Designing a nanobody against a Bacillus glutaredoxin family protein

A lysine on one of the target's helices stood out at this site, its positive charge sitting beside a nonpolar patch of methionine, valines and tyrosine. The target was a glutaredoxin family protein from Bacillus, and the binder was a 121-residue nanobody. Every structure here was a prediction, and effects on binding were computed from the modelled interfaces rather than measured.

Target sequence: MKQQLKKSESTVVNMKIVIYTSNSCSKCKRAKEMLANCPVEVDIEELNVDETPMHRKVLTKVYESNTLPTFIIGENVYRGFDENIGKIMGALGL

Starting nanobody: QVQLVESGGGLVQPGGSLRLSCAASGITSDLVSMGWYRQAPGKQRELVARSALGGITIYADSVKGRFTISRDNDKSTVYLQMNSLKPEDTAVYYCNIIEFDLSTDDFEDSWGQGTQVTVSS

Computed backbone of the complex, before any changes:
Amino acid sequence: MKQQLKKSESTVVNMKIVIYTSNSCSKCKRAKEMLANCPVEVDIEELNVDETPMHRKVLTKVYESNTLPTFIIGENVYRGFDENIGKIMGALGL
Amino acid sequence: QVQLVESGGGLVQPGGSLRLSCAASGITSDLVSMGWYRQAPGKQRELVARSALGGITIYADSVKGRFTISRDNDKSTVYLQMNSLKPEDTAVYYCNIIEFDLSTDDFEDSWGQGTQVTVSS
């Protein structure tokens, strides 16, 4: 019983989000604050393009994005927070 | 220098399936992203699917649920399984490999010659 419940909850809790950010990105700060206050637990991996320059090259070459923040959730790329907030919240089950 | 050879294209009826293969030689990096692009006549080349770094896979919206990218690292080969093919999938499909080098913070971009996929009734 408890193992099946934990397995079910772990599937929901294990939603992974990759977020590309930079040091001077106010929209990135807002996005991180929203996710930190989200009632759903998410596995967040932040990739800061100023702290690790390789992240900027991957963002532009692999994900073809010049927009920060850029989110990767599942098999989807969301370029911009405000432009995609409904889709992002929906992907989180909100 | 990386050499890429695509194969598996051809003529198929709507609803049919094809499996594309891209064999790579000369890869020297451990950090490799592999993907498939396509270009139809008069259109820009577009991403179809990518096996990205960190175990991430992305697909164009138009192919989700129909196409599956996979890779065999032992053979340095990436595959695109294309099911439920439609006439709008007709294009030249190009394999793309991007090698990343953490020590130089740089990358090398390589492209295949392309393989024709034609979906026609």
């Amino acid at each position: 019983m408890k193992q099946q419940l934990k397995k079910s909850e772990s599937t929901v809790v294990n939603m992974k989000i990759v977020i590309y950010t930079s040091n001077s990105c106010s929209k990135c700060k807002r996005a991180k604050e929203m996710l930190a206050n989200c009632p759903v637990e998410v596995d967040i991996e932040e990739l800061n393009v100023d702290e690790t320059p390789m992240h900027r090259k991957v963002l532009t070459k692999v994900y073809e994005s010049n927009t920060l923040p850029t989110f990767i959730i599942g098999e989807n790329v969301y370029r911009g927070f405000d432009e995609n907030i409904g889709k992002i919240m929906g992907a989180l089950g909100l | 220098q990386v050499q890429l050879v695509e194969s598996g294209g051809g003529l198929v009826q709507p609803g049919g399936s094809l499996r594309l293969s891209c064999a790579a030689s000369g890869i020297t990096s451990d950090l490799v992203s592999m993907g498939w692009y396509r270009q139809a006549p008069g259109k820009q080349r577009e991403l179809v699917a990518r096996s990205a770094l960190g175990g991430i896979t992305i697909y164009a919206d138009s192919v989700k649920g129909r196409f599956t990218i996979s890779r065999d690292n032992d053979k340095s080969t990436v595959y695109l399984q294309m099911n439920s093919l439609k006439p709008e999938d007709t294009a030249v499909y190009y394999c793309n490999i991007i090698e990343f080098d953490l020590s130089t913070d740089d990358f090398e971009d390589s492209w295949g010659q392309g393989t024709q996929v034609t979906v026609s009734s």

Residues were numbered sequentially along each chain, without an antibody numbering scheme. At the start, the binder's CDR3 lay along the target's helical M54, K57, V58, K61 and V62, with the lysine K61 paired to binder D109. CDR2 reached from that helix to the target's I72, E75 and V77, and framework Y37 hydrogen-bonded to target E64. Each candidate carried replacements in the binder and was compared with the best design so far.

1. With D105G and D106S in CDR3, computed binding went down sharply. D105 had rested against target P53 and M54 and made hydrogen bonds involving the backbone with M54 and K57, while D106 only grazed the helix. The candidate had no reliable pose, so neither replacement could be blamed individually.

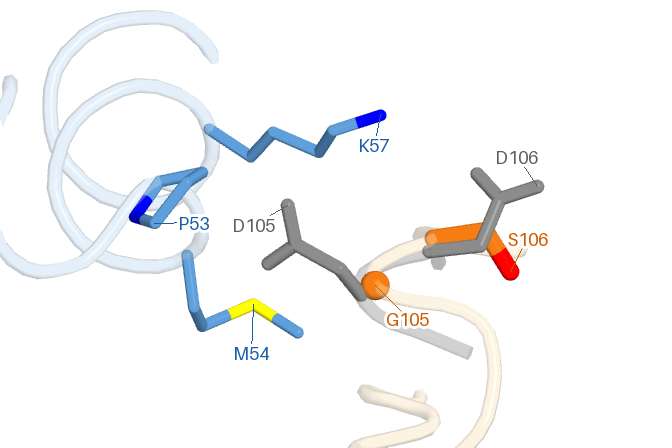
D105G and D106S laid onto the earlier pose near target P53, M54 and K57, with old side chains gray, new ones orange and target residues blue. Dashes in these pictures mark polar contacts in a single prediction; the description keeps to bonds found in a majority of the models.

2. F100W in CDR3 ranked far lower. The phenylalanine had nestled against target M54, V58 and V62, but the tryptophan version could not be placed with confidence. The larger ring may have been too bulky for this nonpolar patch.

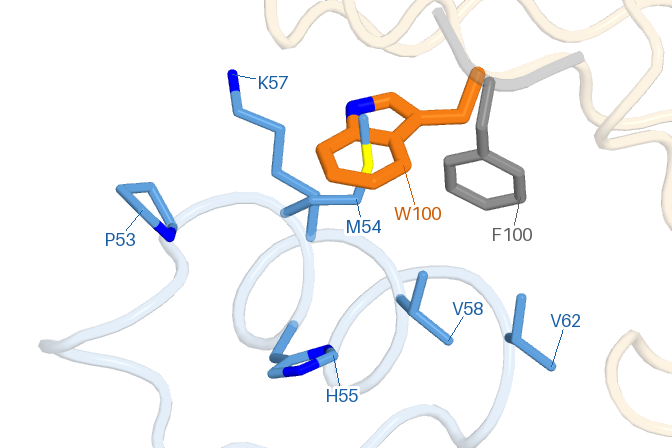
F100W laid onto the earlier pose near target M54, V58 and V62.

3. S33I in CDR1, together with D109W in CDR3, was computed to be unfavorable. S33 had only brushed target V62, whereas D109 had formed the salt bridge with target K61. No dependable pose emerged. Tryptophan cannot supply that charge pair, although either replacement could have been responsible.

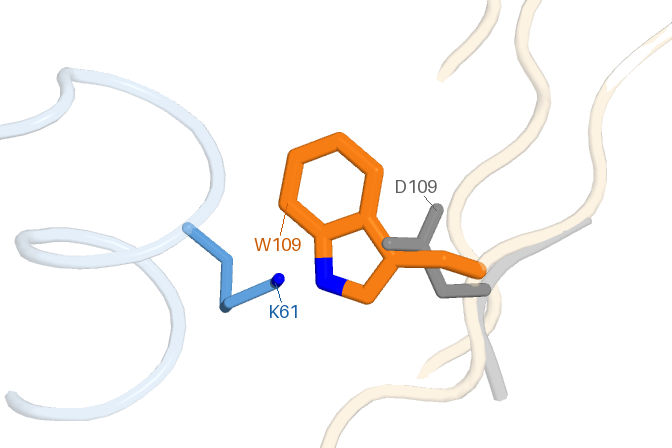
D109W laid onto the earlier pose beside target K61.

4. D105E was predicted to be very harmful. Glutamate kept the charge but added one carbon, and the model lost its settled pose. The aspartate's hydrogen bond to the backbone of target M54 probably depended on precise reach.

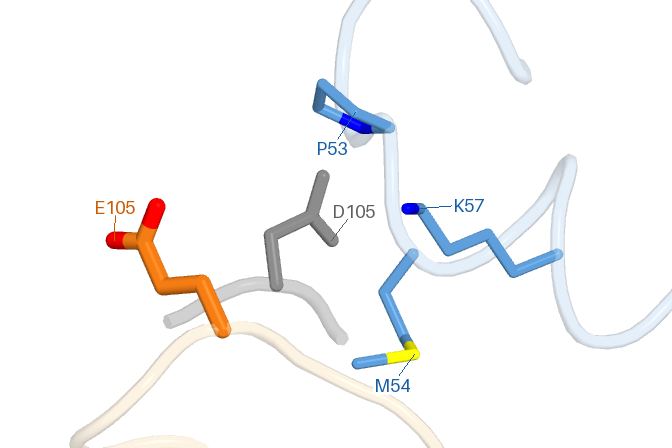
D105E laid onto the earlier pose near target P53, M54 and K57.

5. Computed binding fell steeply with S33E. The small serine had sat at the edge of target V62, and the candidate gave no trustworthy pose. A charged group would plausibly be costly to bury beside a valine.

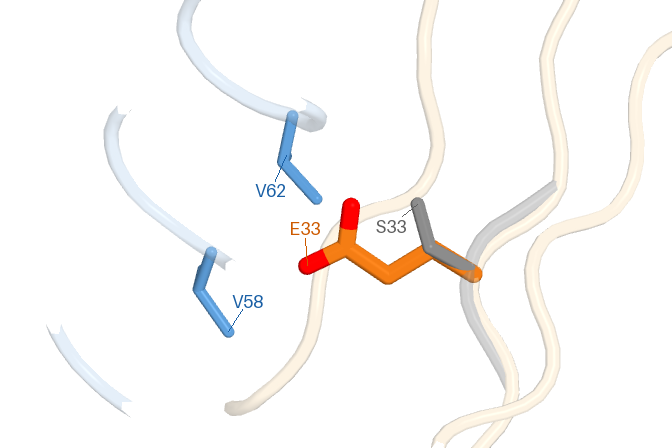
S33E laid onto the earlier pose near target V58 and V62.

6. D106S, now alone, ranked lower, and its pose was uncertain. The aspartate's faint contact with target M54 and K57 did not explain the loss. The drop was smaller than in candidate 1, suggesting that D105G had added harm there.

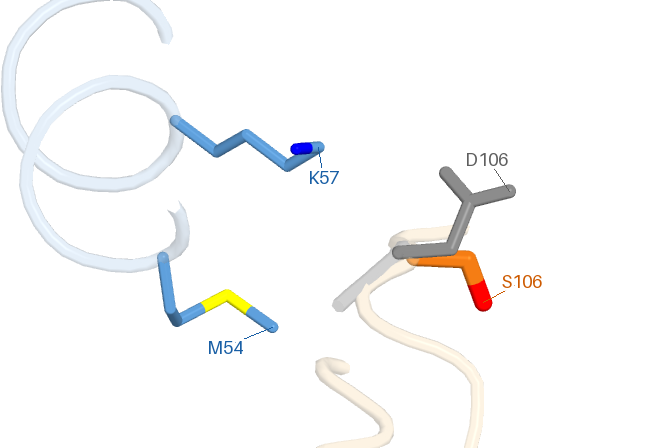
D106S near target M54 and K57.

7. S33D with the CDR3 replacement L102G was computed to be strongly unfavorable. This again put an acid near target V62, and it removed the leucine that had leaned on target M54. Either change might have accounted for the lack of a convincing pose.

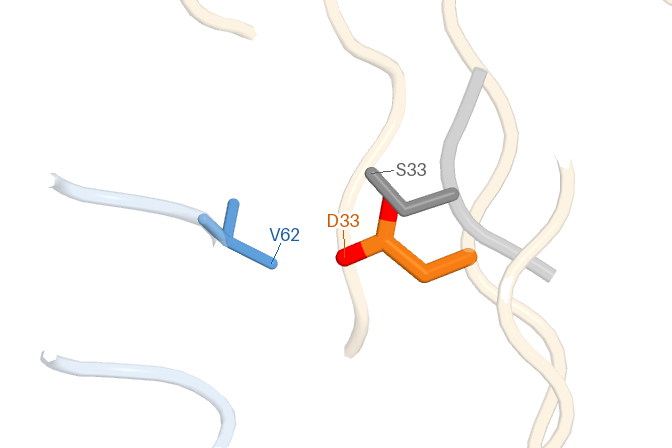
S33D beside target V62.

8. R50I and T57F, both in CDR2, sent computed binding far down. R50 had lain against target V62, and T57 had skimmed the target's loop at G74 and E75. Both new side chains were nonpolar, but no clear pose resulted, and their effects could not be separated.

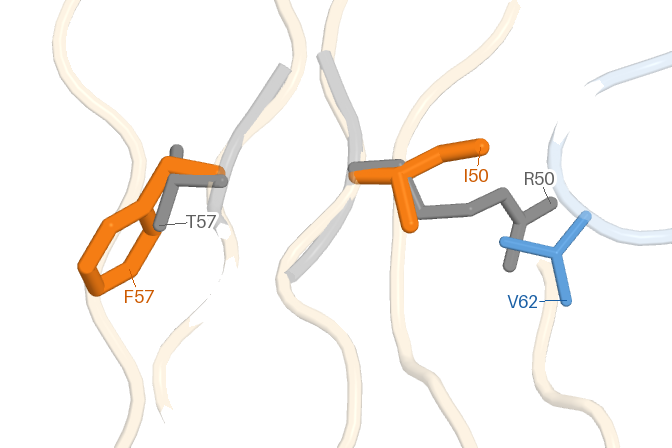
R50I and T57F laid onto the earlier pose, with target V62 drawn.

9. D105T ranked much lower, with no secure pose. Threonine can hydrogen-bond, but it is branched and uncharged. Taken with the glycine and glutamate candidates, this suggested that the spot beside target P53 and M54 suited both the length and the charge of aspartate.

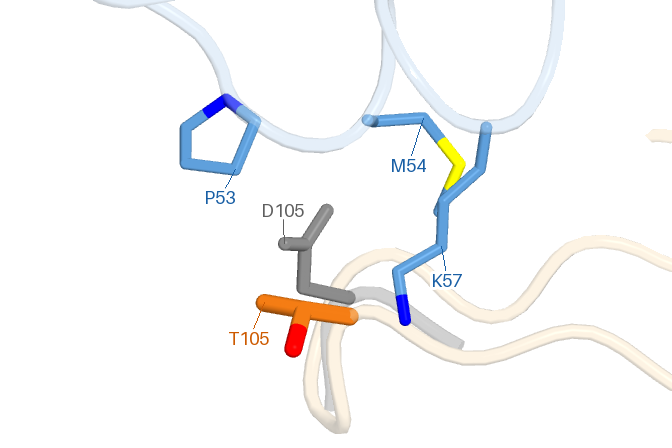
D105T laid onto the earlier pose near target P53, M54 and K57.

10. The pairing of T57I and F100M was predicted to be very harmful. A light contact with the target's loop was altered, and the ring against target M54, V58 and V62 became a flexible chain. The pose was unresolved, as was each replacement's share of the loss.

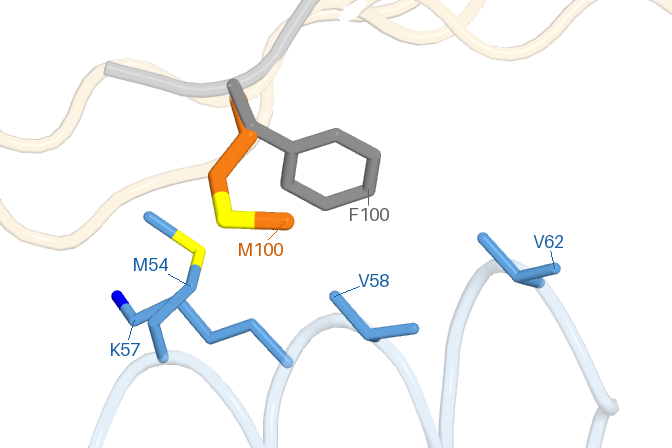
F100M laid onto the earlier pose near target M54, V58 and V62.

11. After D109S, computed binding dropped heavily and the binder could not be positioned reliably. Serine is short and neutral, so it could not replace the salt bridge to target K61. Because this replacement came alone, it supported the inference that a negative charge was useful here.

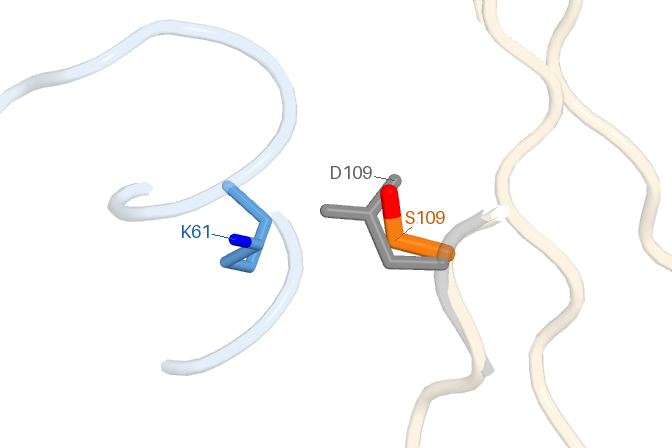
D109S laid onto the earlier pose beside target K61.

12. R50S with F100M ranked lower. Both original residues had touched target V62, and the candidate lacked a firm pose. Thinning the cover over that valine may have mattered, but neither replacement was tested alone.

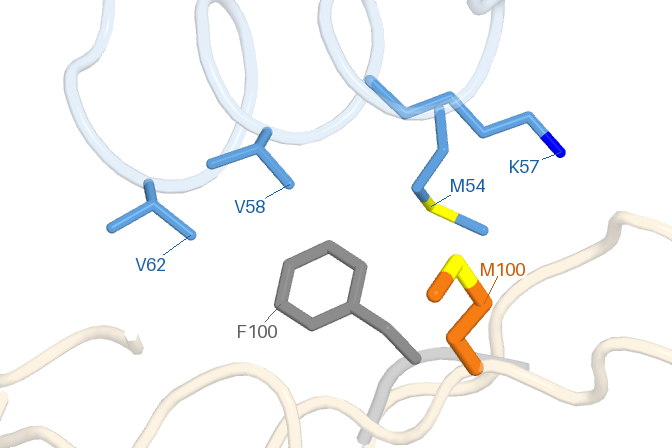
F100M near target M54, V58 and V62.

13. L102Y was predicted to be helpful. The leucine had contacted target M54, yet the tyrosine made no consistent target contact in this model. Elsewhere, binder D105 gained a salt bridge with target K57 and left P53, while binder F107 gained contacts with M54 and V58 as F100 lost V58 and V62. The benefit may therefore have come from a resettling of CDR3. This candidate became the best design so far.

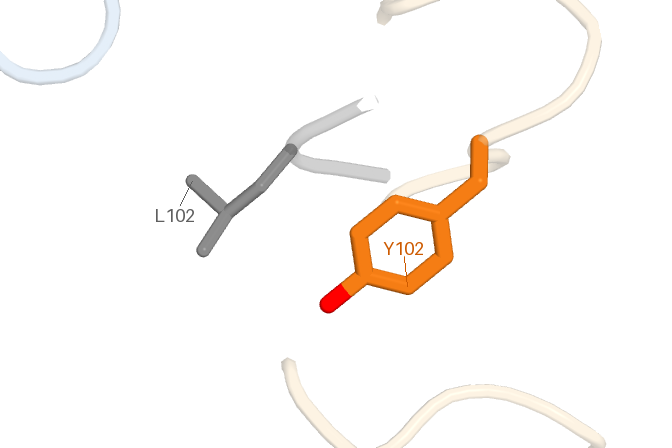
L102Y with the old binder laid onto the new pose, and no target residue close enough to be drawn.

14. With G54R in CDR2, computed binding went up. The glycine had made no lasting contact, whereas the arginine reached a target strand and formed a salt bridge with E45. It also came near the like charge of target K16, but the attraction apparently outweighed the repulsion. G54R was carried forward alongside L102Y.

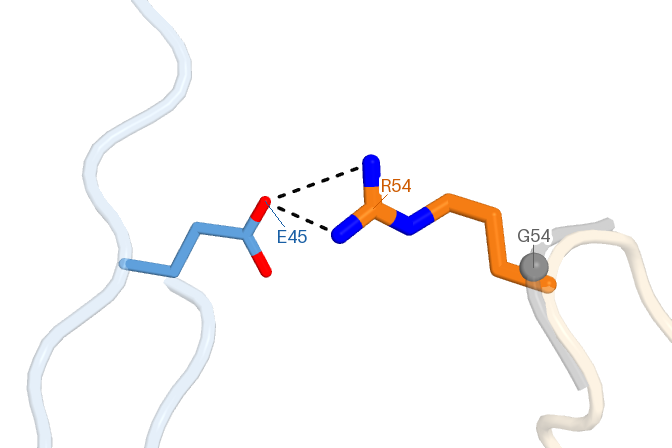
G54R beside target E45.

15. F100L and D109E together were computed to be favorable. By this stage F100 rested on target M54, and D109 no longer held a stable contact. The leucine met target V58 instead, and the glutamate restored the salt bridge to K61, perhaps through its longer reach. The pose shifted: binder S33 and A52 gained contact with target V62, and binder L47 with target E64. Binder Y37, L53 and I58 lost packing against target E64, V58 and E75, respectively. Neither replacement could be credited alone, and both joined the best design so far.

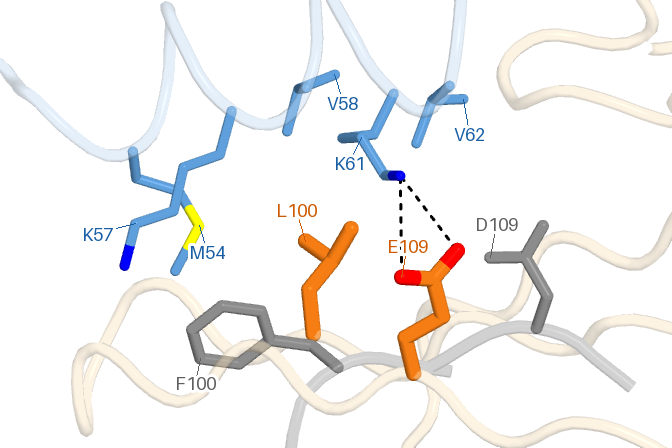
F100L and D109E near target M54, K57, V58, K61 and V62.

16. G55S in CDR2 left computed binding about the same. The serine touched target E75 more fully than the glycine had, while binder R54 gained contact with target V18 and binder I56 with target N76. The extra contacts brought no clear predicted benefit, and the replacement was not kept.

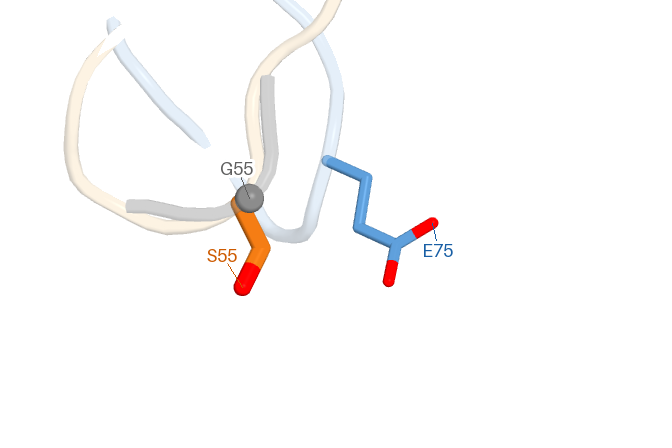
G55S beside target E75.

17. G55D with Y102I ranked far lower. In the best design so far, Y102 had come to lie against target M54 and H55, hydrogen-bonding to H55. Isoleucine could not make that bond and only grazed M54. The aspartate lost glycine's slight contact with target E75, possibly through charge repulsion. Binder F107 also left target M54, and the salt bridge from binder E109 to target K61 disappeared. Either replacement could have driven the loss.

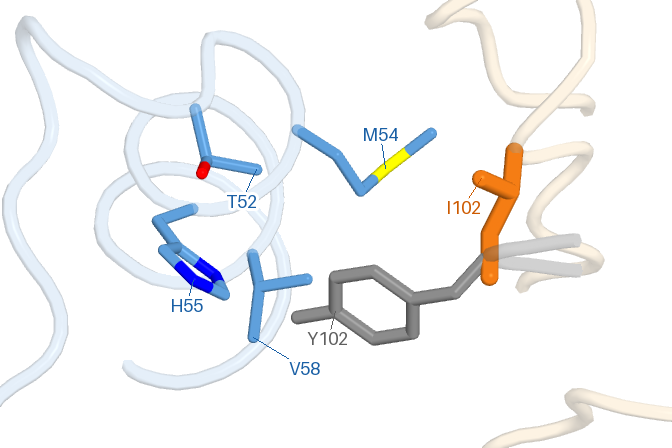
Y102I near target T52, M54, H55 and V58.

The overall best was candidate 15, carrying G54R, F100L, Y102 from L102Y, and D109E. It ranked far higher than the start, with moderate confidence in its predicted interface.

Final nanobody: QVQLVESGGGLVQPGGSLRLSCAASGITSDLVSMGWYRQAPGKQRELVARSALRGITIYADSVKGRFTISRDNDKSTVYLQMNSLKPEDTAVYYCNIIELDYSTDDFEESWGQGTQVTVSS

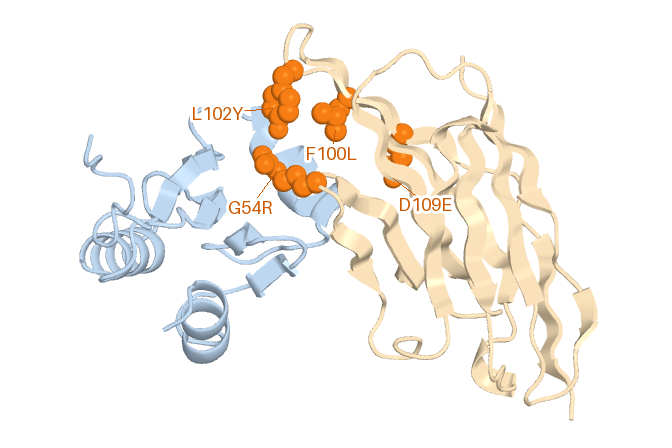
The final complex, with the target pale blue, the binder pale orange and side chains that differ from the start as orange spheres.

The predictions favored nonpolar cover over the target's M54, V58, V62 and Y63, supplied by binder A52, L53, I56, I58, I98, L100 and F107. Polar partners surrounded that core: an acid at 109 for target K61, arginine at 54 for target E45, and tyrosines at 102 and 37 for target H55 and E64. They also favored keeping R50, which hydrogen-bonded to the backbone of target K61, although it was only ever replaced in pairs.

The changes to avoid, on these predictions, were tryptophan at binder position 100, an acid at 33 beside target V62, and loss of the charge at 109. An acid at 55 near target E75 was also suspect. Both aspartates at 105 and 106 were best left in place, with the caution that they were tested only in the starting design and were not among the final model's main contacts.